# Mutating a nanobody against a Paraburkholderia antitoxin-like protein

The binder covered a patch of helices and loops, mixing nonpolar, polar and charged side chains, on an antitoxin Xre/MbcA/ParS-like toxin-binding domain-containing protein from Paraburkholderia. The sequence used may be one domain of that protein.

Target sequence: MESDRDESRRVSINFRDELLAKDWPDAKRVAESAGIQPGSNPDQYLGHLRSSGAMLGVWSAPERAYRYPDFQFNSYGALRTEVSDLLKLLPSDEEDRGGWRRVFWLYSPHALLNGETPAHVFVIEPQRVLDAARREFGEPNECW

Starting nanobody (VHH): EVQLVESGGGLVQAGGSLRLSCVASGIISSKNVMAWYRQPPGNERDWVATITRDHTFYADSVKGRFTVSRDNAKNTLYLQMNSLEPEDTATYYCWDMNNGIWGQGTLVTVSS

Folding the sequences together gives this model.
């Protein structure tokens, strides 16, 4: 019997590649949308935002750069206020997975969201996603 | 619609201090990612400092000399600038990433 680990790895690689094909903005495009001038060092600046939990980036190994999932930005390119609330609820990326553990949760269908992805629902009804994250990753209820 | 207005700029001798203020015309959340940038004469705008909900970050060139803070009750972002050097001469801009807006800037001139 082929190992379930080999199949699971193949599925994860395919999903990662599918998501990277969405052409999410790189640091330069995020900076430009925010009005940051070209002479800035956007990689360093956005790195601080990633490490502080204010913004989510994923590491693209082929490009040796971070990409920034689009659910975080409104149509004007401004960062949604609820992003930091959501990232505080999601498990920390204690391994150097480059943000992929959180992104896989965000872009996978979720039972608590009637089979829609958290990323899709977040753009429309961010509180539903925050509530789902609290139920899935929050401590067992002291306040039930 | 929120607008940002910087103030507190002026002429100061090297080694001196200034405190810049950035006042928002509307309520801004304590969760907003806000930053100070500066544009030296004839150069591009450079990042100076950022404040998030829980953290502050500084460019290497200002670390230890500048302090960013905010007073949420006053909708005001501050930049305390100590040990000023002539290289700090620039127009300083306030930035709110969550509203996508810049202030108009305040000029700081540091004479030797």
């Amino acid at each position: 019997m082929e190992s379930d680990r080999d199949e699971s790895r193949r599925v994860s690689i395919n999903f990662r590649d599918e998501l990277l094909a969405k052409d999410w903005p790189d640091a330069k495009r995020v900076a430009e949308s925010a009005g940051i001038q070209p002479g800035s060092n956007p990689d360093q600046y956005l790195g601080h935002l990633r490490s502080s939990g204010a913004m989510l980036g994923v590491w693209s190994a082929p490009e040796r750069a971070y990409r920034y999932p689009d659910f975080q930005f409104n149509s004007y390119g401004a960062l949604r206020t609820e992003v930091s609330d959501l990232l505080k609820l999601l498990p920390s990326d204690e391994e150097d997975r480059g943000g992929w553990r959180r992104v896989f949760w965000l872009y996978s269908p979720h039972a608590l969201l009637n089979g829609e992805t958290p990323a899709h629902v977040f753009v429309i009804e961010p509180q539903r996603v925050l509530d789902a994250a609290r139920r899935e990753f929050g401590e067992p209820n002291e306040c039930w | 619609e929120v607008q940002l207005v910087e103030s507190g700029g002026g002429l100061v001798q090297a080694g001196g201090s200034l405190r810049l203020s950035c006042v928002a015309s509307g309520i801004i959340s304590s969760k907003n990612v806000m930053a100070w940038y500066r544009q030296p004469p004839g150069n591009e705008r450079d990042w100076v400092a950022t404040i998030t909900r829980d953290h502050t970050f500084y460019a290497d060139s200002v670390k230890g000399r500048f302090t960013v803070s905010r007073d949420n009750a006053k909708n005001t972002l501050y930049l305390q600038m100590n040990s000023l050097e002539p290289e700090d001469t620039a127009t300083y801009y306030c930035w709110d990433m969550n509203n996508g807006i810049w202030g108009q800037g305040t000029l700081v001139t540091v004479s030797s």

Numbering runs sequentially along each chain and follows no antibody scheme. All structures and binding changes were computed, and none was measured in the laboratory. Each design was made from, and compared with, the best design so far, called the parent.

## Lysine 31 to asparagine, phenylalanine 57 to threonine and asparagine 98 to tyrosine

This triple variant was predicted to bind far worse than the parent and had no reliable pose. In the parent, binder Lys31 lay against target Thr81, binder Phe57 rested on target Ser52, and binder Asn98 hydrogen bonded to the backbone of target Leu79. Contacts in all three binding loops (CDRs) were altered together, so no single mutation could be blamed.

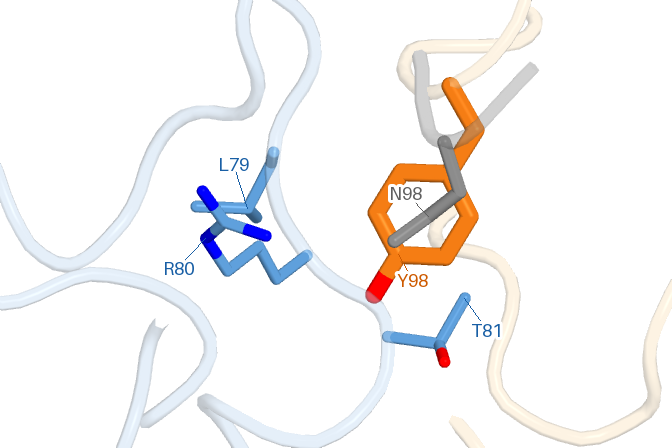
Asparagine 98 to tyrosine near target Leu79, Arg80 and Thr81, with the old side chain gray, the new one orange and target residues blue. Each close-up shows one of several predicted models, with close polar atoms joined by dashes; only those that persist from model to model count as bonds in the text.

## Arginine 53 to lysine and histidine 55 to glutamate

Computationally, the binder carrying Lys53 and Glu55 compared very unfavorably with the parent, and its placement was uncertain. In CDR2, Arg53 had formed a salt bridge with target Asp85, while His55 had no steady contact. Lysine keeps the positive charge, so its shorter reach or the added acid may have mattered.

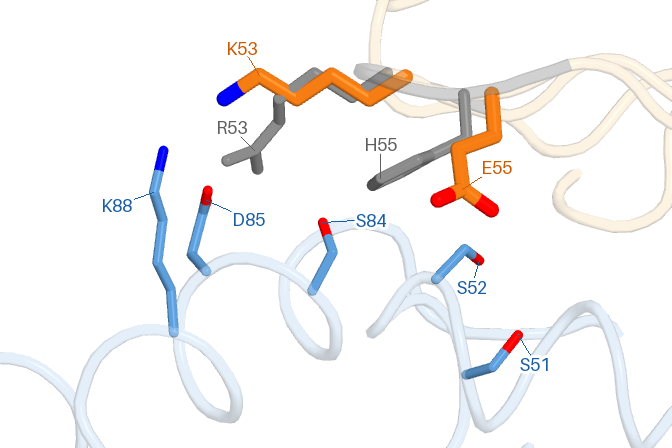
Arginine 53 to lysine and histidine 55 to glutamate near target Ser52, Asp85 and Lys88.

## Methionine 97 to serine

The predicted effect of Ser97 was a large loss of binding, with no dependable pose. Met97, in CDR3, had packed against target Leu49, Met55 and Leu79. Serine is short and polar, and probably left this nonpolar cluster uncovered.

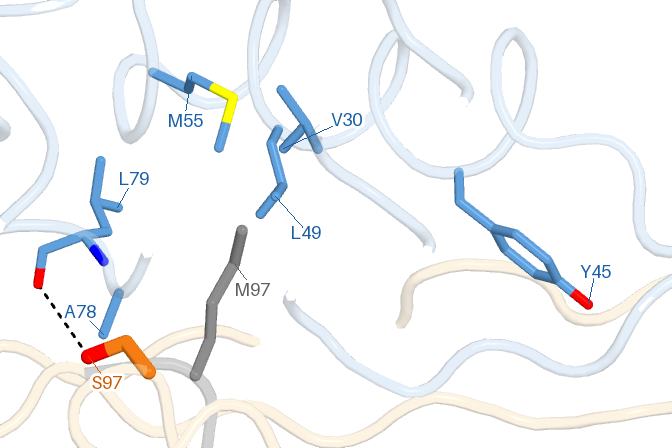
Methionine 97 to serine near target Leu49, Met55 and Leu79.

## Asparagine 99 to serine

With Ser99, modelled affinity fell sharply and the binder could not be placed with confidence. Asn99 had made no steady contact with the target, so the contacts did not explain the loss. An effect on the shape of CDR3 was one possibility.

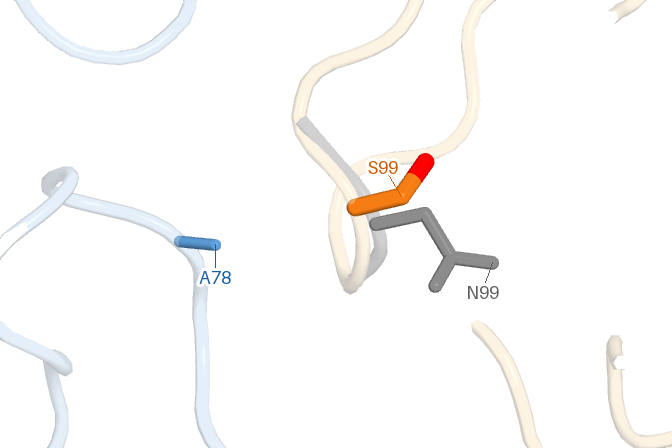
Asparagine 99 to serine near target Ala78, with the variant laid onto the parent's pose.

## Serine 29 to aspartate, arginine 53 to glutamate and phenylalanine 57 to methionine

For this variant, the predicted interface was worse and the pose unresolved. Binder Ser29 had only grazed target Thr81. Glu53 put an acid where arginine had paired with target Asp85, and Met57 replaced the ring on target Ser52. The three effects could not be separated.

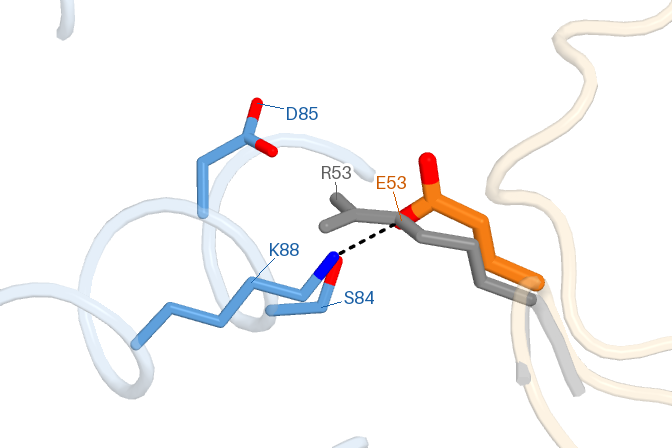
Arginine 53 to glutamate near target Ser84, Asp85 and Lys88.

## Threonine 52 to leucine, arginine 53 to aspartate and asparagine 98 to glutamine

In the model, this binder compared favorably with the parent and replaced it. Binder Thr52 had scarcely reached target Ala54, whereas the larger Leu52 packed against both Ala54 and Ser84. Asp53 formed a salt bridge with target Lys88, although it sat near the like charge of Asp85. Gln98 lay against target Thr81, and binder Met97 lost contact with target Met55. The added packing and new charge pair may have outweighed the costs, but no mutation was tested alone.

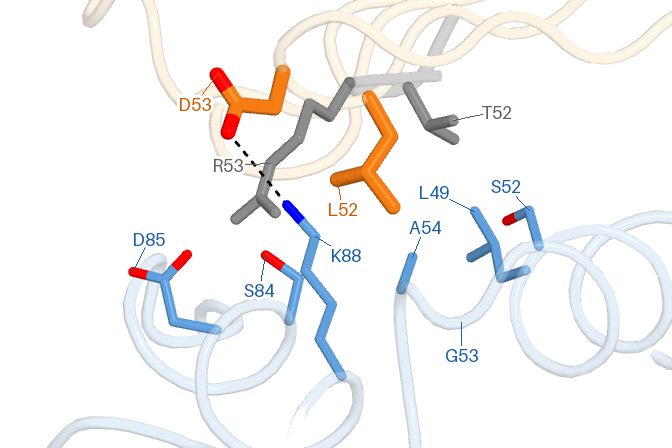
Threonine 52 to leucine and arginine 53 to aspartate near target Ala54, Ser84, Asp85 and Lys88.

## Aspartate 53 to arginine and glutamine 98 to asparagine

These two reversions brought a large predicted loss and no trustworthy pose. They removed the acid paired with target Lys88 and shortened the side chain resting on target Thr81. Only Leu52 now differed from the starting binder, so it was apparently insufficient for the preceding gain.

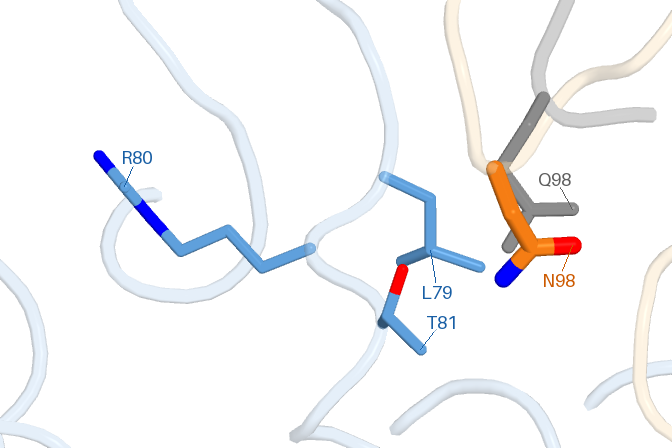
Glutamine 98 to asparagine near target Leu79, Arg80 and Thr81.

## Methionine 97 to serine and glutamine 98 to glutamate

Expected affinity dropped steeply with Ser97 and Glu98, and no clear pose emerged. Met97 had covered target Ala34, Leu49 and Leu79, and Gln98 had touched target Thr81. Serine 97 had already been unfavorable alone, so the cost of the new charge, if any, remained unknown.

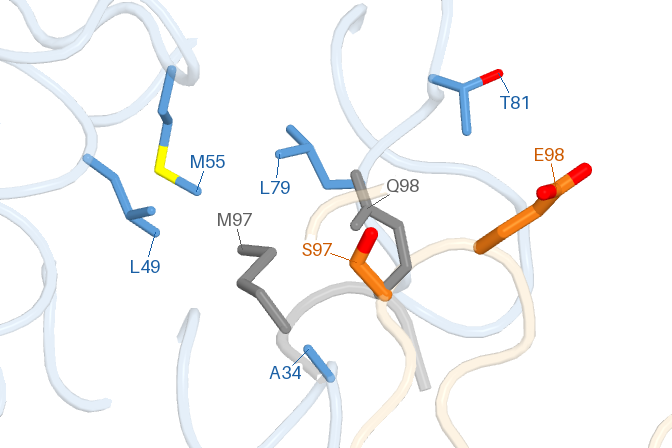
Methionine 97 to serine and glutamine 98 to glutamate near target Ala34, Leu49, Leu79 and Thr81.

## Tryptophan 95 to valine and glycine 100 to tyrosine

The Val95/Tyr100 variant was predicted to bind better and became the parent. Trp95 had packed against target Ala34, Ile36 and Leu49 and hydrogen bonded to the Ala34 backbone, while Gly100 had only brushed that region. The pose shifted, bringing Val95 onto target Tyr45 and Tyr100 onto target Ala34 and Tyr45.

Binder Met97 gained packing and a backbone hydrogen bond with target Tyr45, and binder Val33 moved from target Ala54 to Leu49. Contacts of binder Tyr37 with target Tyr45 and binder Leu52 with target Ala54 were lost. Moving the large ring along CDR3 appeared to improve the fit around the target tyrosine, though the credit belonged to the pair.

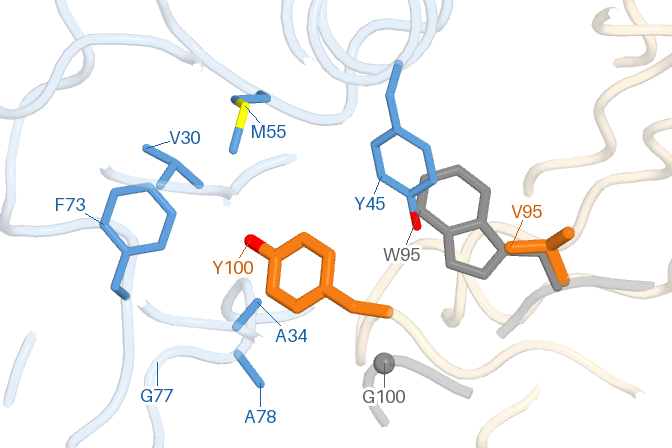
Glycine 100 to tyrosine and tryptophan 95 to valine near target Ala34 and Tyr45.

## Glutamine 98 to asparagine

Computationally, the binder carrying Asn98 bound more favorably than the parent, and the mutation was carried forward. Both amides packed against target Leu79 and hydrogen bonded to its backbone through side chain and main chain. Asparagine merely gave up the contact with target Thr81, so the contacts offered no clear explanation, although a shorter side chain may hold the same bonds with less strain. The result pointed to Arg53 as the liability in the earlier double reversion, albeit in a different parent.

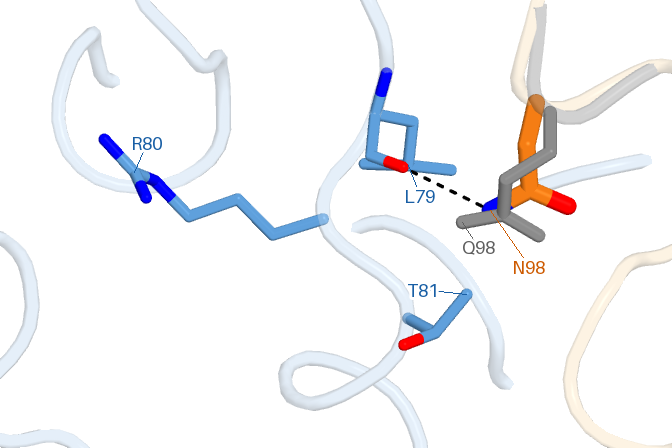
Glutamine 98 to asparagine beside target Leu79, Arg80 and Thr81.

## Valine 33 to glycine, methionine 97 to phenylalanine and tyrosine 100 to glutamate

The prediction for this combination was a large loss, without a credible pose. Binder Val33 had touched target Leu49, Met97 had covered target Tyr45 and Leu49, and Tyr100 had spanned target Ala34, Ile36 and Tyr45. Removing a side chain, adding a rigid ring and introducing a charge could each have disturbed this largely nonpolar surface.

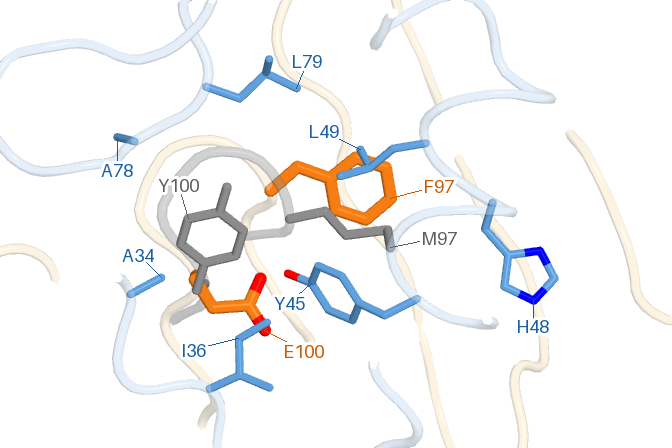
Tyrosine 100 to glutamate and methionine 97 to phenylalanine near target Ala34, Tyr45 and Leu49, with the variant laid onto the parent's pose.

## Methionine 97 to phenylalanine

Phe97 alone lowered modelled affinity greatly. In a shifted pose, it packed against target Ala34, His48 and Leu49 but lacked methionine's contacts with Tyr45. Its main chain bonded to target Leu79, while that of binder Asn98 no longer did. Binder Val95 also left target Tyr45, and new hydrogen bonds from binder Tyr37 evidently did not compensate. The site seemed to need methionine's flexible shape as well as its nonpolar character.

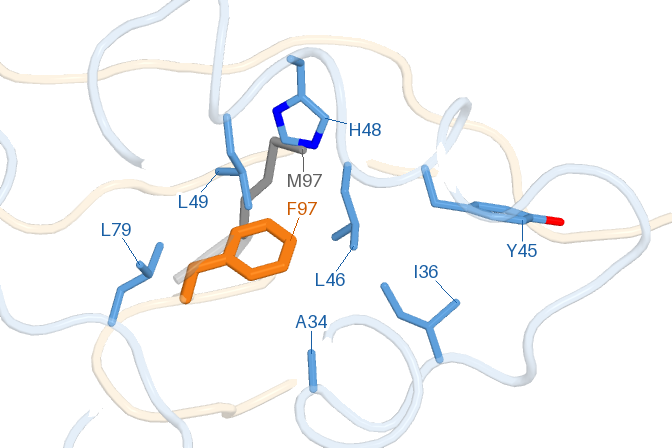
Methionine 97 to phenylalanine among target Ala34, Tyr45, His48, Leu49 and Leu79.

## Leucine 52 to isoleucine and asparagine 98 to tyrosine

For the Ile52/Tyr98 variant, the computed interface was far worse. Ile52 packed against target Ser84, which leucine had only skimmed. Tyr98 reached target Ala34, Ile36, Met55, Ala78 and Leu79, but exchanged the hydrogen bonds to Leu79 for one to the Gly77 backbone. The pose moved, separating binder Val95 and Trp102 from target Tyr45 and binder Tyr100 from target Ala34. The new ring may have gained its contacts at its neighbors' expense.

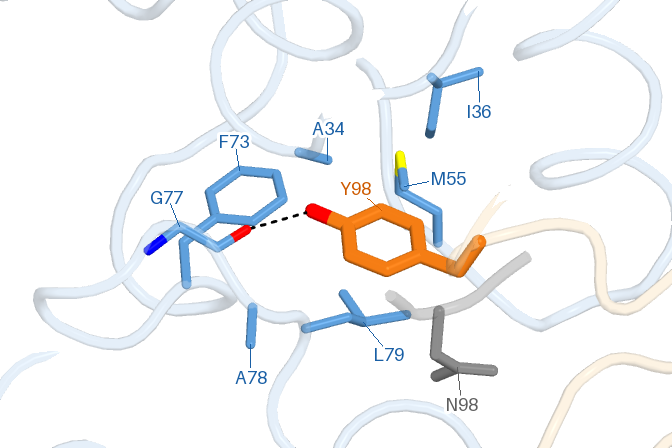
Asparagine 98 to tyrosine among target Ala34, Ile36, Met55, Gly77 and Leu79.

## Phenylalanine 57 to alanine and tyrosine 100 to histidine

In the model, this binder compared unfavorably with the parent. Ala57 lost the contact with target Ser52, which binder Leu52 picked up. His100 kept tyrosine's packing partners and added hydrogen bonds to target Tyr45 and the Gly77 backbone. However, target Tyr45 lost its packing with binder Val95 and its bond to the Met97 backbone. The extra polar contacts apparently did not offset these losses, and either mutation could have been responsible.

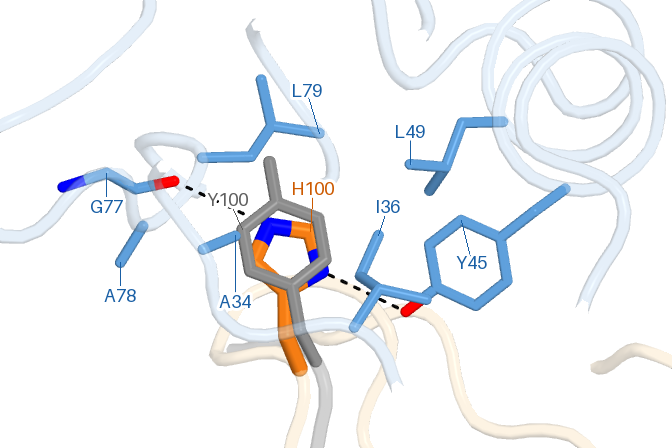
Tyrosine 100 to histidine near target Ala34, Ile36, Tyr45 and Gly77.

## Valine 95 to methionine and methionine 97 to tyrosine

The predicted outcome for Met95 with Tyr97 was a large loss. The pose shifted and both positions left target Tyr45, with Met95 settling on target Ala34 and Tyr97 retaining Leu49. Like Phe97, Tyr97 took over the main-chain bond to target Leu79 from binder Asn98. This recurrence suggested that a ring at 97 pushed CDR3 out of register.

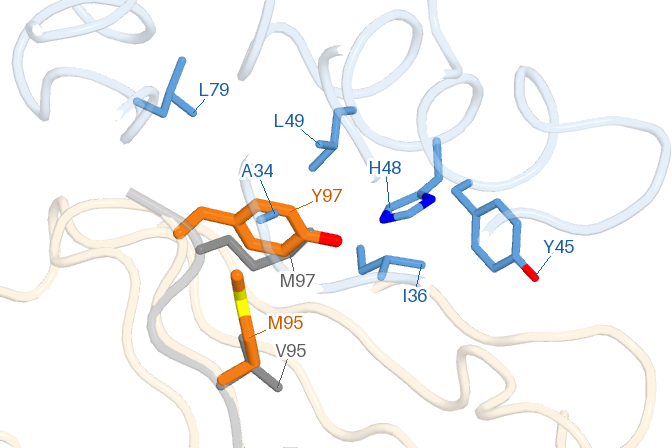
Methionine 97 to tyrosine and valine 95 to methionine near target Ala34, Tyr45, Leu49 and Leu79, with the parent laid onto the new pose.

## Valine 95 to tryptophan

Restoring Trp95 sharply reduced expected affinity and left the pose undetermined. Val95 had fitted against target Tyr45. Tryptophan had been accommodated when position 100 was glycine, but Tyr100 now covered target Ala34 and Ile36, so the two rings probably competed for space.

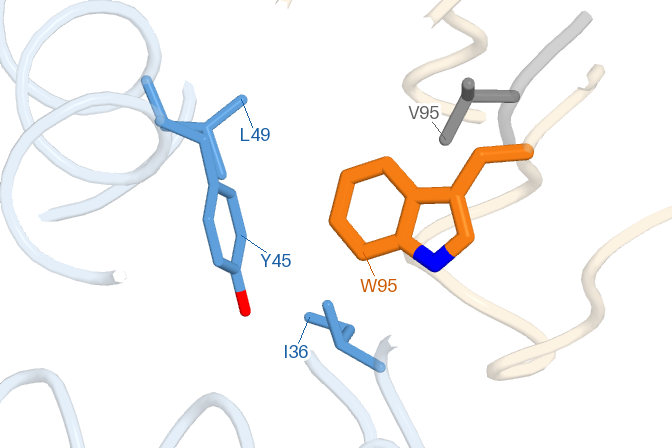
Valine 95 to tryptophan near target Ile36, Tyr45 and Leu49.

## Asparagine 32 to glutamine and leucine 52 to glutamine

This double variant was predicted to bind worse. Both original residues had made only glancing contacts, whereas binder Gln32 packed against target Thr81 and binder Gln52 hydrogen bonded to target Ser84. These gains did not explain the decline, although removing water from polar side chains can cost more than a new bond returns.

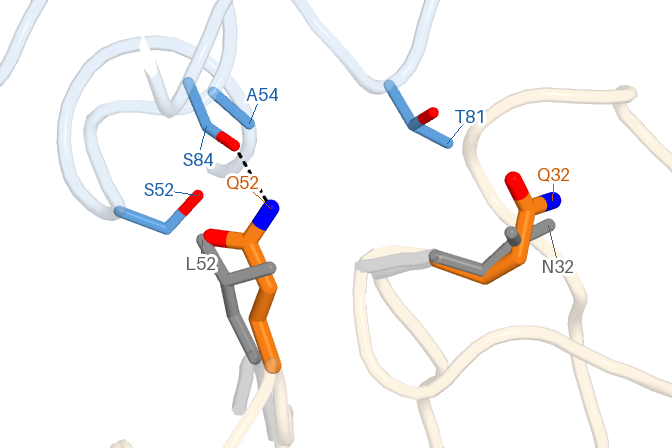
Leucine 52 to glutamine and asparagine 32 to glutamine near target Ala54, Thr81 and Ser84.

## Phenylalanine 57 to isoleucine and asparagine 98 to aspartate

Computationally, the binder carrying Ile57 and Asp98 fell far below the parent and had no well-defined pose. Isoleucine replaced the flat ring on target Ser52. Aspartate matches asparagine in size but cannot donate a side-chain hydrogen bond, which may have broken a link to the backbone of target Leu79. The two effects were not separated.

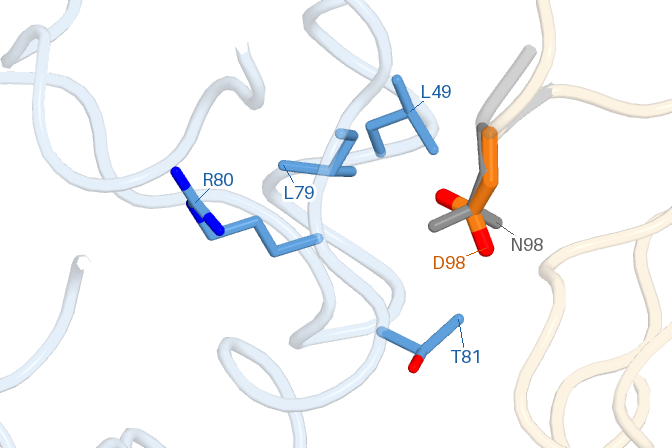
Asparagine 98 to aspartate near target Leu79, Arg80 and Thr81, with the variant laid onto the parent's pose.

## The resulting binder and what the target wants

The best design carried Leu52, Asp53, Val95 and Tyr100, with position 98 returned to asparagine. It was predicted to bind far better than the starting nanobody, with a confidently modelled interface.

Final sequence: EVQLVESGGGLVQAGGSLRLSCVASGIISSKNVMAWYRQPPGNERDWVATILDDHTFYADSVKGRFTVSRDNAKNTLYLQMNSLEPEDTATYYCVDMNNYIWGQGTLVTVSS

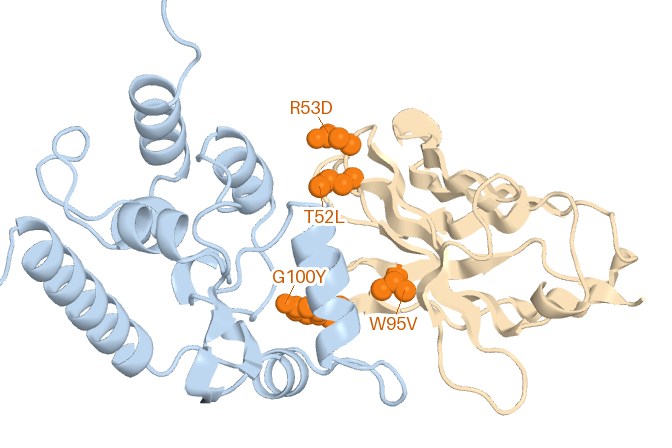
The final complex, with the target pale blue, the binder pale orange and side chains that differ from the start as orange spheres.

The predictions favored a CDR3 fitted around target Tyr45, Leu49 and Leu79. This meant a small nonpolar valine at 95, a flexible methionine at 97, a short neutral asparagine at 98 bonding to the Leu79 backbone, and a tyrosine at 100 covering target Ala34, Ile36 and Tyr45. Binder Val33 added packing on target Leu49, and framework Arg45, Trp47 and Trp102 extended the interface over target Gln37, Ser40, Tyr45 and His48.

At the charged edge, the favored arrangement paired binder Asp53 with target Lys88 and binder Lys31 with target Asp85, although Lys31 also lay near Lys88. Binder Leu52 and the Phe57 ring on target Ser52 were retained, but these positions and position 53 were only ever mutated alongside others.

The predictions most clearly disfavored serine or an aromatic ring at 97, tryptophan at 95 alongside Tyr100, and serine at 99. Tyrosine or an acid at 98 appeared only in unfavorable combinations. Added contacts did not improve predicted binding in designs that loosened the hold on target Tyr45 or the Leu79 backbone.